# A nanobody against peptide deformylase

A tryptophan on a strand of Chlamydiota peptide deformylase marked the site, with aspartates and a partly hydrophobic loop nearby. All structures and binding outcomes here were computational estimates, and none was measured.

Target: MQATLRYYGDPILRKICRPVTVITNEIRQLTQSMIALMDKHDGVGLAAPQVGHDIRLFVLRNYIDLENDQWKLSEPRVYINPKLSFPRKKQVEEEEGCLSIPKLLYKIVRADFVVIEALDLNGNPFTEKMDGYNARVRMHENDHLNGVLFIDHLDVKTRREIKPLLKEIKKKYHLNKDIAAVKRLSLGRRS

Starting nanobody: QVQLVESGGGLVQAGGSLRLSCAASGIDLFNLQVAWYRQDPGKQRALVARIPIFRSPTYDDSVKGRFTISRDNAKNTVHLQMNSLKPEDTAVYYCNARRLVTAQNYWGQGTQVTVSS

Predicted starting complex, target first:
């Protein structure tokens, strides 16, 4: 199953995703394609609607700070049918971006700590506790499963300011997507 | 292939200003951690300023309030505005970008900043 990134303006990004009821080989293949696409675009997380699937699944890599200005990313992790809870009230403000909304980075207020329950690719339930940046990634990806984009958290003034950029993204990627699809079909007929 | 090219270095009198620029090709800086480092003779490169992905810029204590790192996503550039320069700011300055997944570093060629007293 091939994964193609979906951009702001695509209706799929606003859907409330459906639970995964059976973990099929197609879902496993989708997961591998999502991880590859996420890595290609230097992302730390990617949700299924961002690749055109309205299922409750996302992938991520944990960011781990090391000494001497180094870091590493964990192995990829898969979250199926995630449920989040927020036992701590502390909130922090940090910049977020989204692969589906290129070139926009804005500060977003979120909880500092999250508890997440999910299934892995084998259907085994697990629970995680996360704080800081890695908690933020989980909340960001879970929002996608509920049709929520990070820009929805911005105040009215900032949302007004970014409207022209959002319009340009819609024009560029929806027009270019149609042109690219036509080109692929034409090139394929040459062989 | 990824290339980072610094510019804007040179000779300036103490108290003056310089603006360093780093242009990237073959890589989109939008989602990457970007930084400026300096190197003194016989020493390892030292961090001056960094824009972590998803976080506010951070600075070495010696430059806080004088230097400002910024990124221009439209031009695919990163900048270091250096104000109130001191002779001890004299060094070769390097632009750095790091892949998030592999942590692979990309470096520019360096640009000399010389601050005369």
């Amino acid at each position: 199953m091939q994964a193609t990134l979906r951009y702001y303006g695509d209706p799929i990004l606003r859907k409330i995703c459906r639970p995964v009821t059976v973990i099929t080989n197609e879902i496993r293949q989708l997961t591998q394609s999502m991880i590859a696409l996420m890595d290609k675009h230097d992302g730390v997380g990617l949700a299924a609607p961002q690749v055109g699937h309205d299922i409750r699944l996302f992938v991520l890599r944990n960011y781990i700070d090391l000494e001497n200005d180094q870091w590493k990313l964990s192995e990829p992790r898969v979250y199926i049918n995630p449920k989040l809870s927020f036992p701590r009230k502390k909130q922090v403000e940090e910049e977020e971006g989204c692969l589906s909304i290129p070139k926009l980075l804005y500060k977003i207020v979120r909880a500092d700590f999250v508890v997440i329950e999910a299934l892995d690719l084998n259907g085994n339930p697990f629970t995680e506790k996360m704080d800081g940046y890695n908690a933020r990634v989980r909340m960001h990806e879970n929002d996608h499963l509920n049709g929520v984009l990070f820009i929805d958290h911005l105040d009215v003034k900032t949302r007004r300011e970014i409207k022209p950029l959002l319009k340009e993204i819609k024009k560029k990627y929806h027009l270019n997507k149609d042109i690219a699809a036509v080109k692929r079909l034409s090139l394929g007929r040459r062989s | 292939q990824v290339q980072l090219v610094e510019s804007g270095g040179g000779l300036v009198q103490a108290g003056g200003s310089l603006r360093l620029s780093c242009a990237a090709s073959g890589i989109d800086l939008f989602n990457l951690q970007v930084a400026w480092y300096r190197q003194d003779p016989g020493k390892q490169r030292a961090l001056v300023a960094r824009i972590p992905i998803f976080r506010s810029p951070t600075y070495d204590d010696s430059v806080k309030g004088r230097f400002t790192i910024s990124r221009d996503n439209a031009k695919n550039t990163v900048h270091l505005q250096m104000n109130s320069l001191k002779p001890e700011d004299t060094a070769v300055y390097y632009c750095n970008a790091r892949r998030l997944v592999t942590a692979q570093n990309y470096w520019g060629q360096g640009t000399q900043v010389t601050v005369s007293s």

Numbering ran sequentially along each chain, without an antibody scheme. Initially, the binder's CDR1 reached the target's P102–L105 loop, CDR2 met D65, D69 and Y133, and CDR3 lay against D42 and W71. Each candidate was made from, and compared with, the template, meaning the best design so far.

## CDR1 and the target's P102–L105 loop

The first candidate carried F30N and was predicted to bind less tightly than the template. Phenylalanine had rested against target P102, K103, L104 and L105, whereas asparagine reached only K103 and L105. The small polar amide probably covered this loop too poorly.

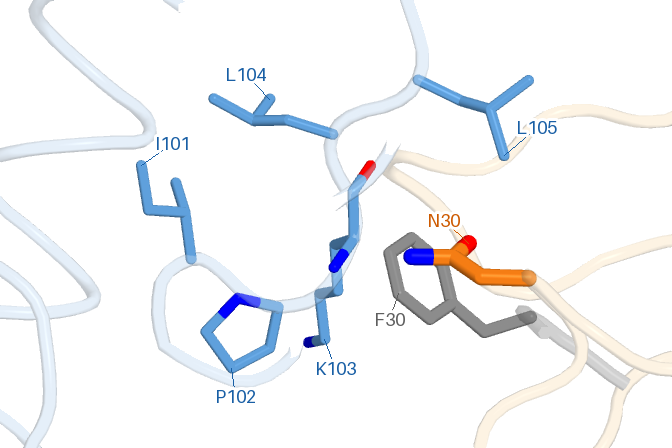
F30N beside target I101–L105, with the old side chain gray, the new one orange and target residues blue. Throughout, dashed lines are the polar contacts of just the one model drawn; the description keeps to bonds found in a majority of the models.

## CDR2 and the target's aspartates

Together, R50I and F54W in CDR2 and R99L and A103L in CDR3 sharply lowered predicted binding. R50 and R99 had formed salt bridges with target D69 and D42, respectively. F54 had touched target V44, E95–G97 and Y133, while A103 had grazed target W71. No reliable pose emerged, and although losing both salt bridges was a plausible cause, no single mutation could be blamed.

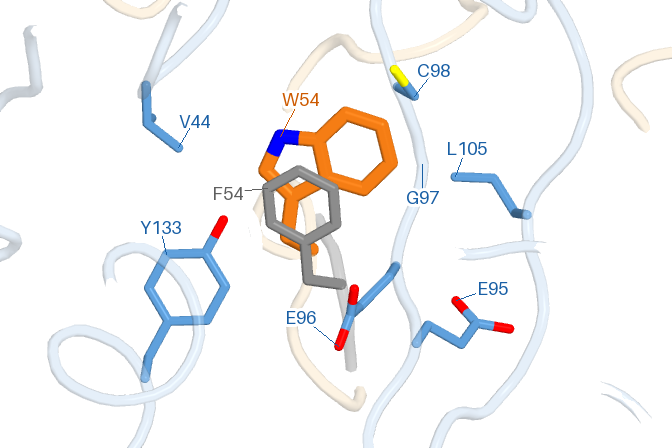
F54W near target V44, E95–C98 and Y133.

Against the template, R55K likely won on predicted binding. Arginine had lain against target Y63 and Y133 and paired with D65. Lysine gave up that packing but paired with both D65 and D69, while binder I53 gained contact with target Y63 and W71. The slimmer cation may have fitted this acidic patch better, and it was carried forward.

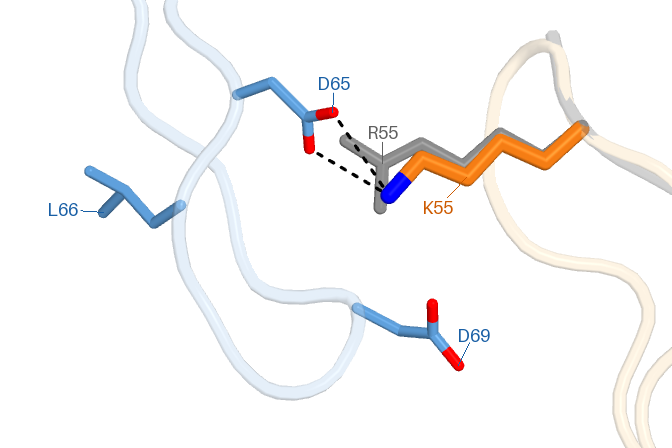
R55K near target D65 and D69, with the old binder superimposed on the new pose.

The R50D variant bound far less tightly than the template in the prediction. Arginine's packing and salt bridge with target D69 disappeared, and aspartate found no lasting partner. A short, negative side chain was presumably ill suited to facing another carboxylate.

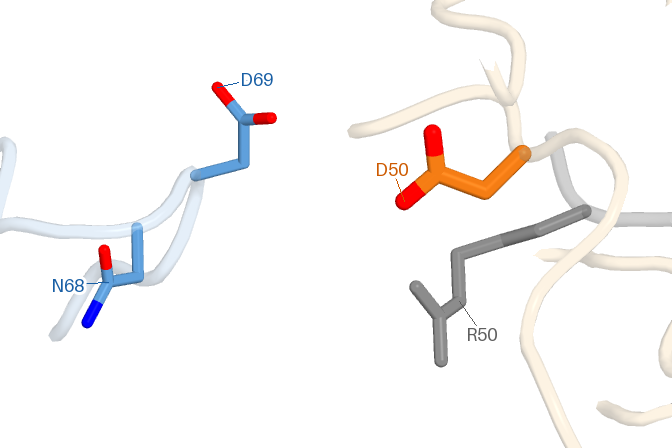
R50D near target N68 and D69.

## CDR1 and CDR3 around target D42

In CDR1, N31E greatly lowered computed binding. The template's N31 had only brushed target L105, and the variant could not be placed confidently, so the contacts did not explain the loss.

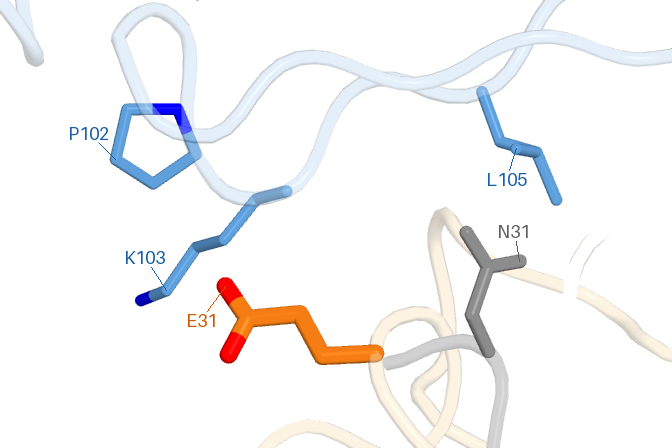
N31E near target P102, K103 and L105.

Against the template, R99N likely lost heavily on predicted binding. This CDR3 arginine had formed a salt bridge with target D42, and no dependable pose remained without it. Asparagine, shorter and neutral, probably could not replace that anchor.

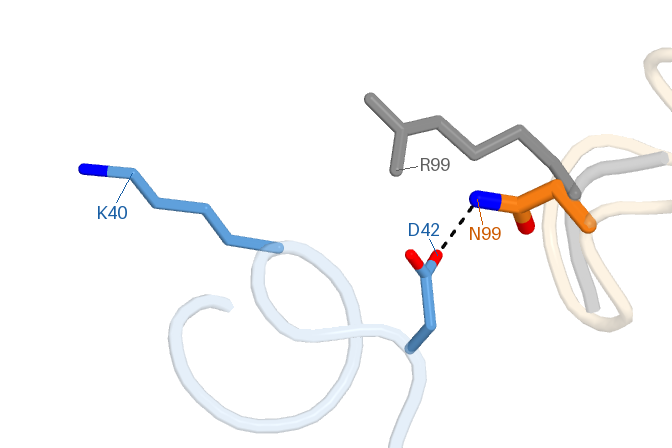
R99N near target K40 and D42.

The candidate combining I53V, K55R, R99T and L100K was predicted to bind far less tightly. I53 had touched target Y63 and W71, K55 had paired with target D65 and D69, and R99 with target D42. L100 had nestled among target D42, G43, W71 and L73. The new pose was uncertain and the effects inseparable, though removing R99 had already proved costly alone.

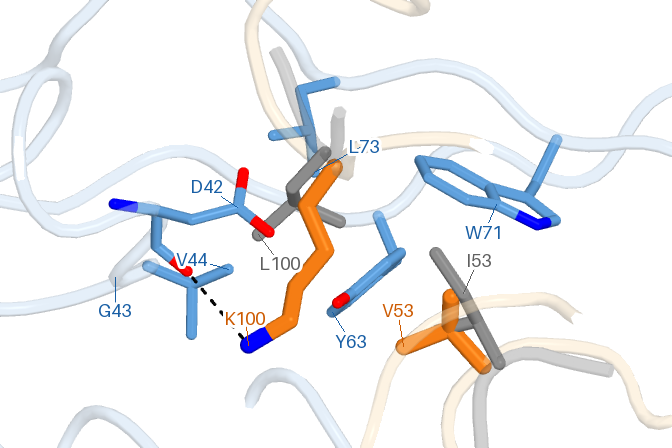
L100K and I53V near target D42, Y63, W71 and L73.

On its own, L100R lowered modelled binding. Backbone hydrogen bonds to target D42 and W71 survived, but leucine's packing against D42, G43, W71 and L73 gave way to contact with V44 alone. This largely nonpolar recess seemed to prefer a hydrocarbon to a charged group.

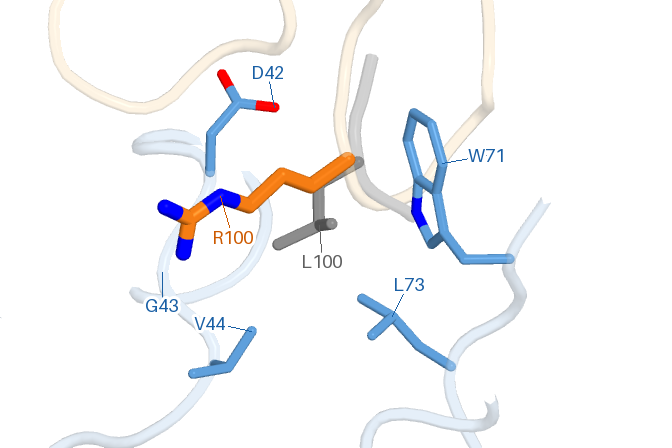
L100R among target D42–V44, W71 and L73.

## CDR1 and the target's L99–L105 loop

Against the template, F30W likely won by a wide margin on predicted binding. In this template, phenylalanine had touched target G97 and L105, while tryptophan spread across L99, P102, K103 and L105. Binder N31 also gained hydrogen bonds to the backbone of target H41 and D42, and framework N73 to that of target K103. The larger ring probably covered the loop better and helped seat its neighbors. W30 joined K55 in the template.

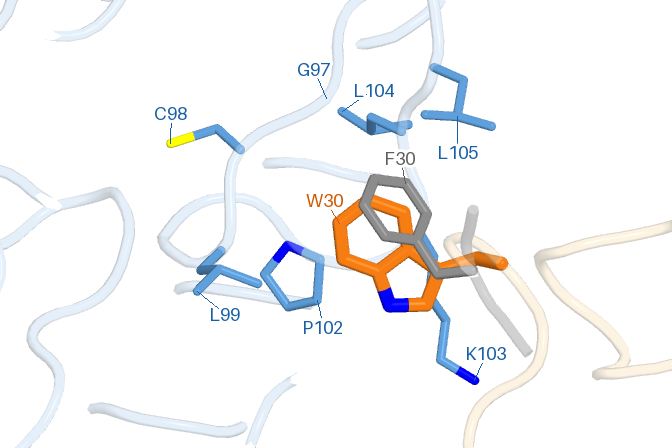
F30W beside target G97–L99 and P102–L105.

## The surface around target W71

The candidate with R50S, F54I, K55E and L100F was expected to bind far less tightly. S50 lost the salt bridge to target D69, and I54 kept target Y133 but lost V44 and Y63. E55 touched target Y63 and put a negative charge beside D65, lysine's former partner. F100 kept leucine's packing and added target Y63, but lost the backbone hydrogen bond to W71. Spoiled charge pairing was a reasonable explanation, though no mutation was isolated.

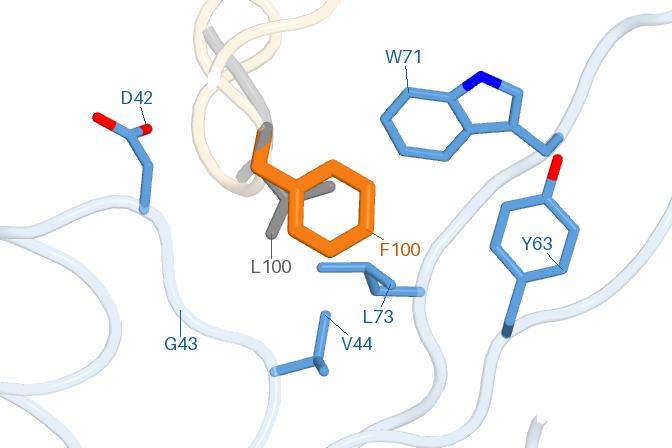
L100F among target D42–V44, Y63, W71 and L73.

In CDR3, A103R kept predicted binding about steady. Alanine had made no consistent contact, whereas arginine leaned on target W71 and hydrogen-bonded to its backbone. The cost of ordering a flexible side chain may have offset these gains. The template stayed unchanged.

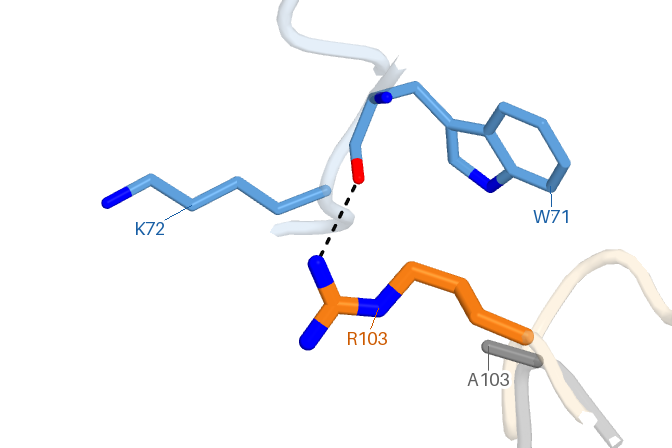
A103R beside target W71 and K72.

Against the template, the combination of D28S, W30Y, L32R and L100R likely lost badly on computed binding. D28 had skimmed target K103, W30 had covered the loop around it, and L32 and L100 had both pressed on target D42. No trustworthy pose showed what replaced these contacts. L100R had been unfavorable alone, but its share here was unknown.

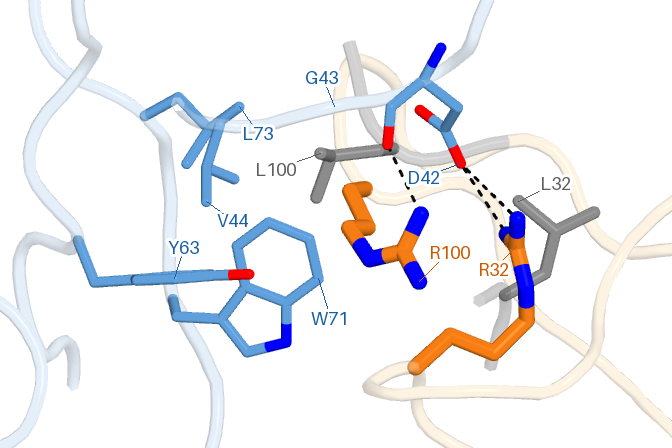
L100R and L32R near target D42, Y63, W71 and L73.

## The surface from target Y63 to D42

Together, P52N, F54G and T58K in CDR2 and A103R in CDR3 raised predicted binding. Proline had touched target D69, whereas N52 hydrogen-bonded to target Y63 and rested on W71. G54 gave up the ring's packing against target V44, Y63 and Y133. K58 replaced threonine's hydrogen bond to target D69 with a salt bridge, and R103 bonded to the backbone of target W71.

Elsewhere, binder R50 exchanged its salt bridge for a hydrogen bond to the backbone of target D69, and binder D28 paired with target K103. A more flexible CDR2 may have allowed this rearrangement, but the credit belonged to the group. All four mutations entered the template.

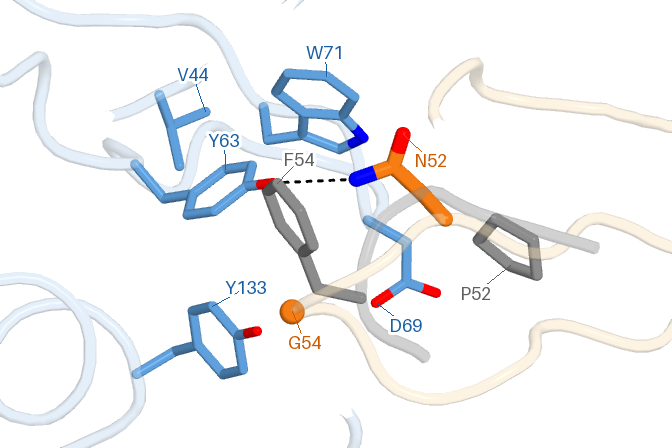
F54G and P52N near target V44, Y63, D69, W71 and Y133.

The L100I variant was predicted to bind about as tightly as the template. Isoleucine kept leucine's contacts with target D42 and W71 and added G43 and L73, while binder N52 lost its hydrogen bond to target Y63. The recess apparently accepted either aliphatic shape, and leucine stayed.

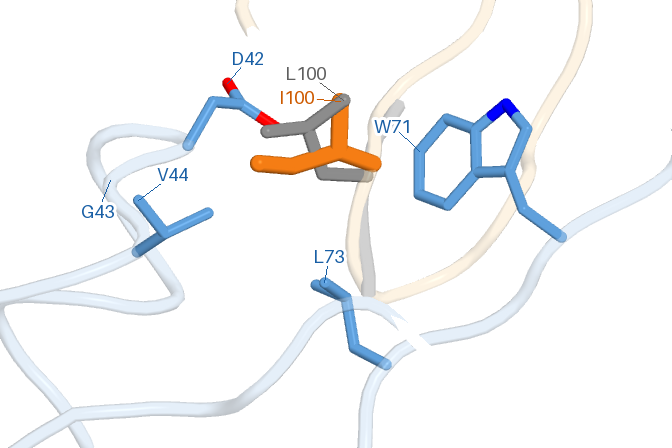
L100I among target D42–V44, W71 and L73.

In CDR1, L32N lowered expected binding. Asparagine kept leucine's contact with target D42 and added a hydrogen bond to it. However, binder L100 lost its backbone bond to that aspartate, and binder D28 lost its salt bridge with target K103. The new bond probably did not repay those losses.

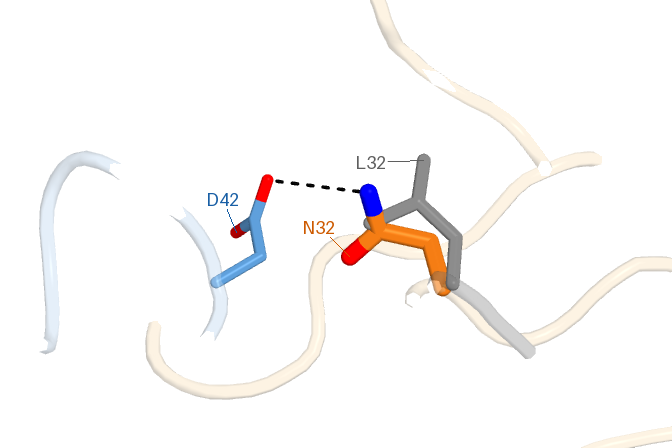
L32N beside target D42.

Against the template, I53L likely tied on predicted binding. This CDR2 position kept its backbone hydrogen bond to target Y63 and its contact with L105, while trading target Y133 for E95. The two similar side chains seemed interchangeable, and isoleucine stayed.

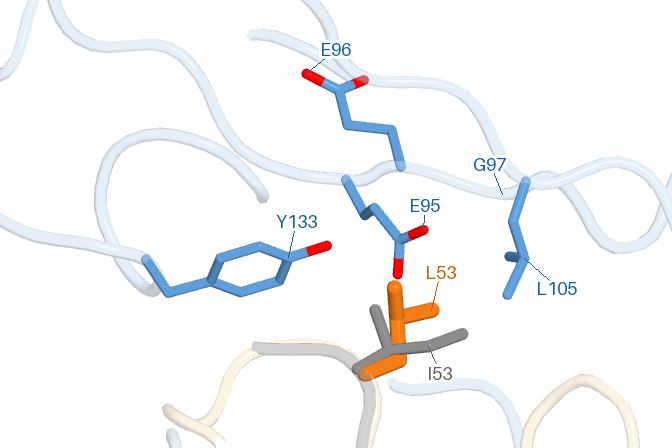
I53L near target E95–G97, L105 and Y133.

## The whole interface

The best design carried F30W, P52N, F54G, R55K, T58K and A103R. It had a confidently modelled interface and was predicted to bind far better than the starting nanobody.

Final sequence: QVQLVESGGGLVQAGGSLRLSCAASGIDLWNLQVAWYRQDPGKQRALVARINIGKSPKYDDSVKGRFTISRDNAKNTVHLQMNSLKPEDTAVYYCNARRLVTRQNYWGQGTQVTVSS

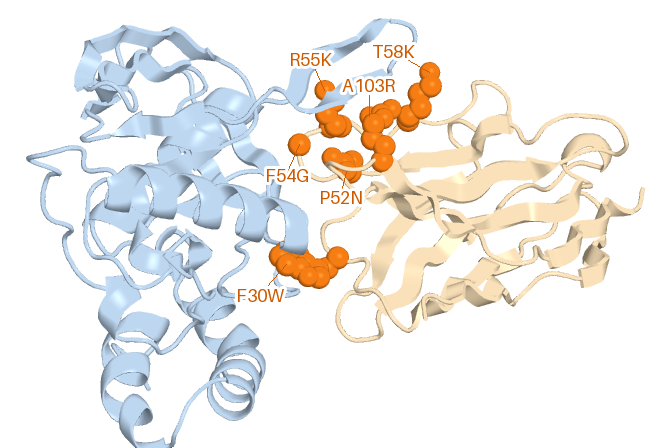
The final complex, with the target pale blue, the binder pale orange and the changed side chains as orange spheres.

The predictions favored tryptophan at binder position 30 to cover the target's L99–L105 loop, arginine at 99 to pair with target D42, and leucine or isoleucine at 100 beside target W71. In CDR2 they favored positive side chains facing target D65 and D69, particularly R50 and K55. Binder N52, G54, K58 and R103 were supported only as a set, while position 53 accepted isoleucine or leucine.

The predictions argued against aspartate at binder position 50, glutamate at 31, arginine at 100, and asparagine at 30, 32 or 99. An extra hydrogen bond was not enough to improve predicted binding, especially when existing bonds were lost along the way.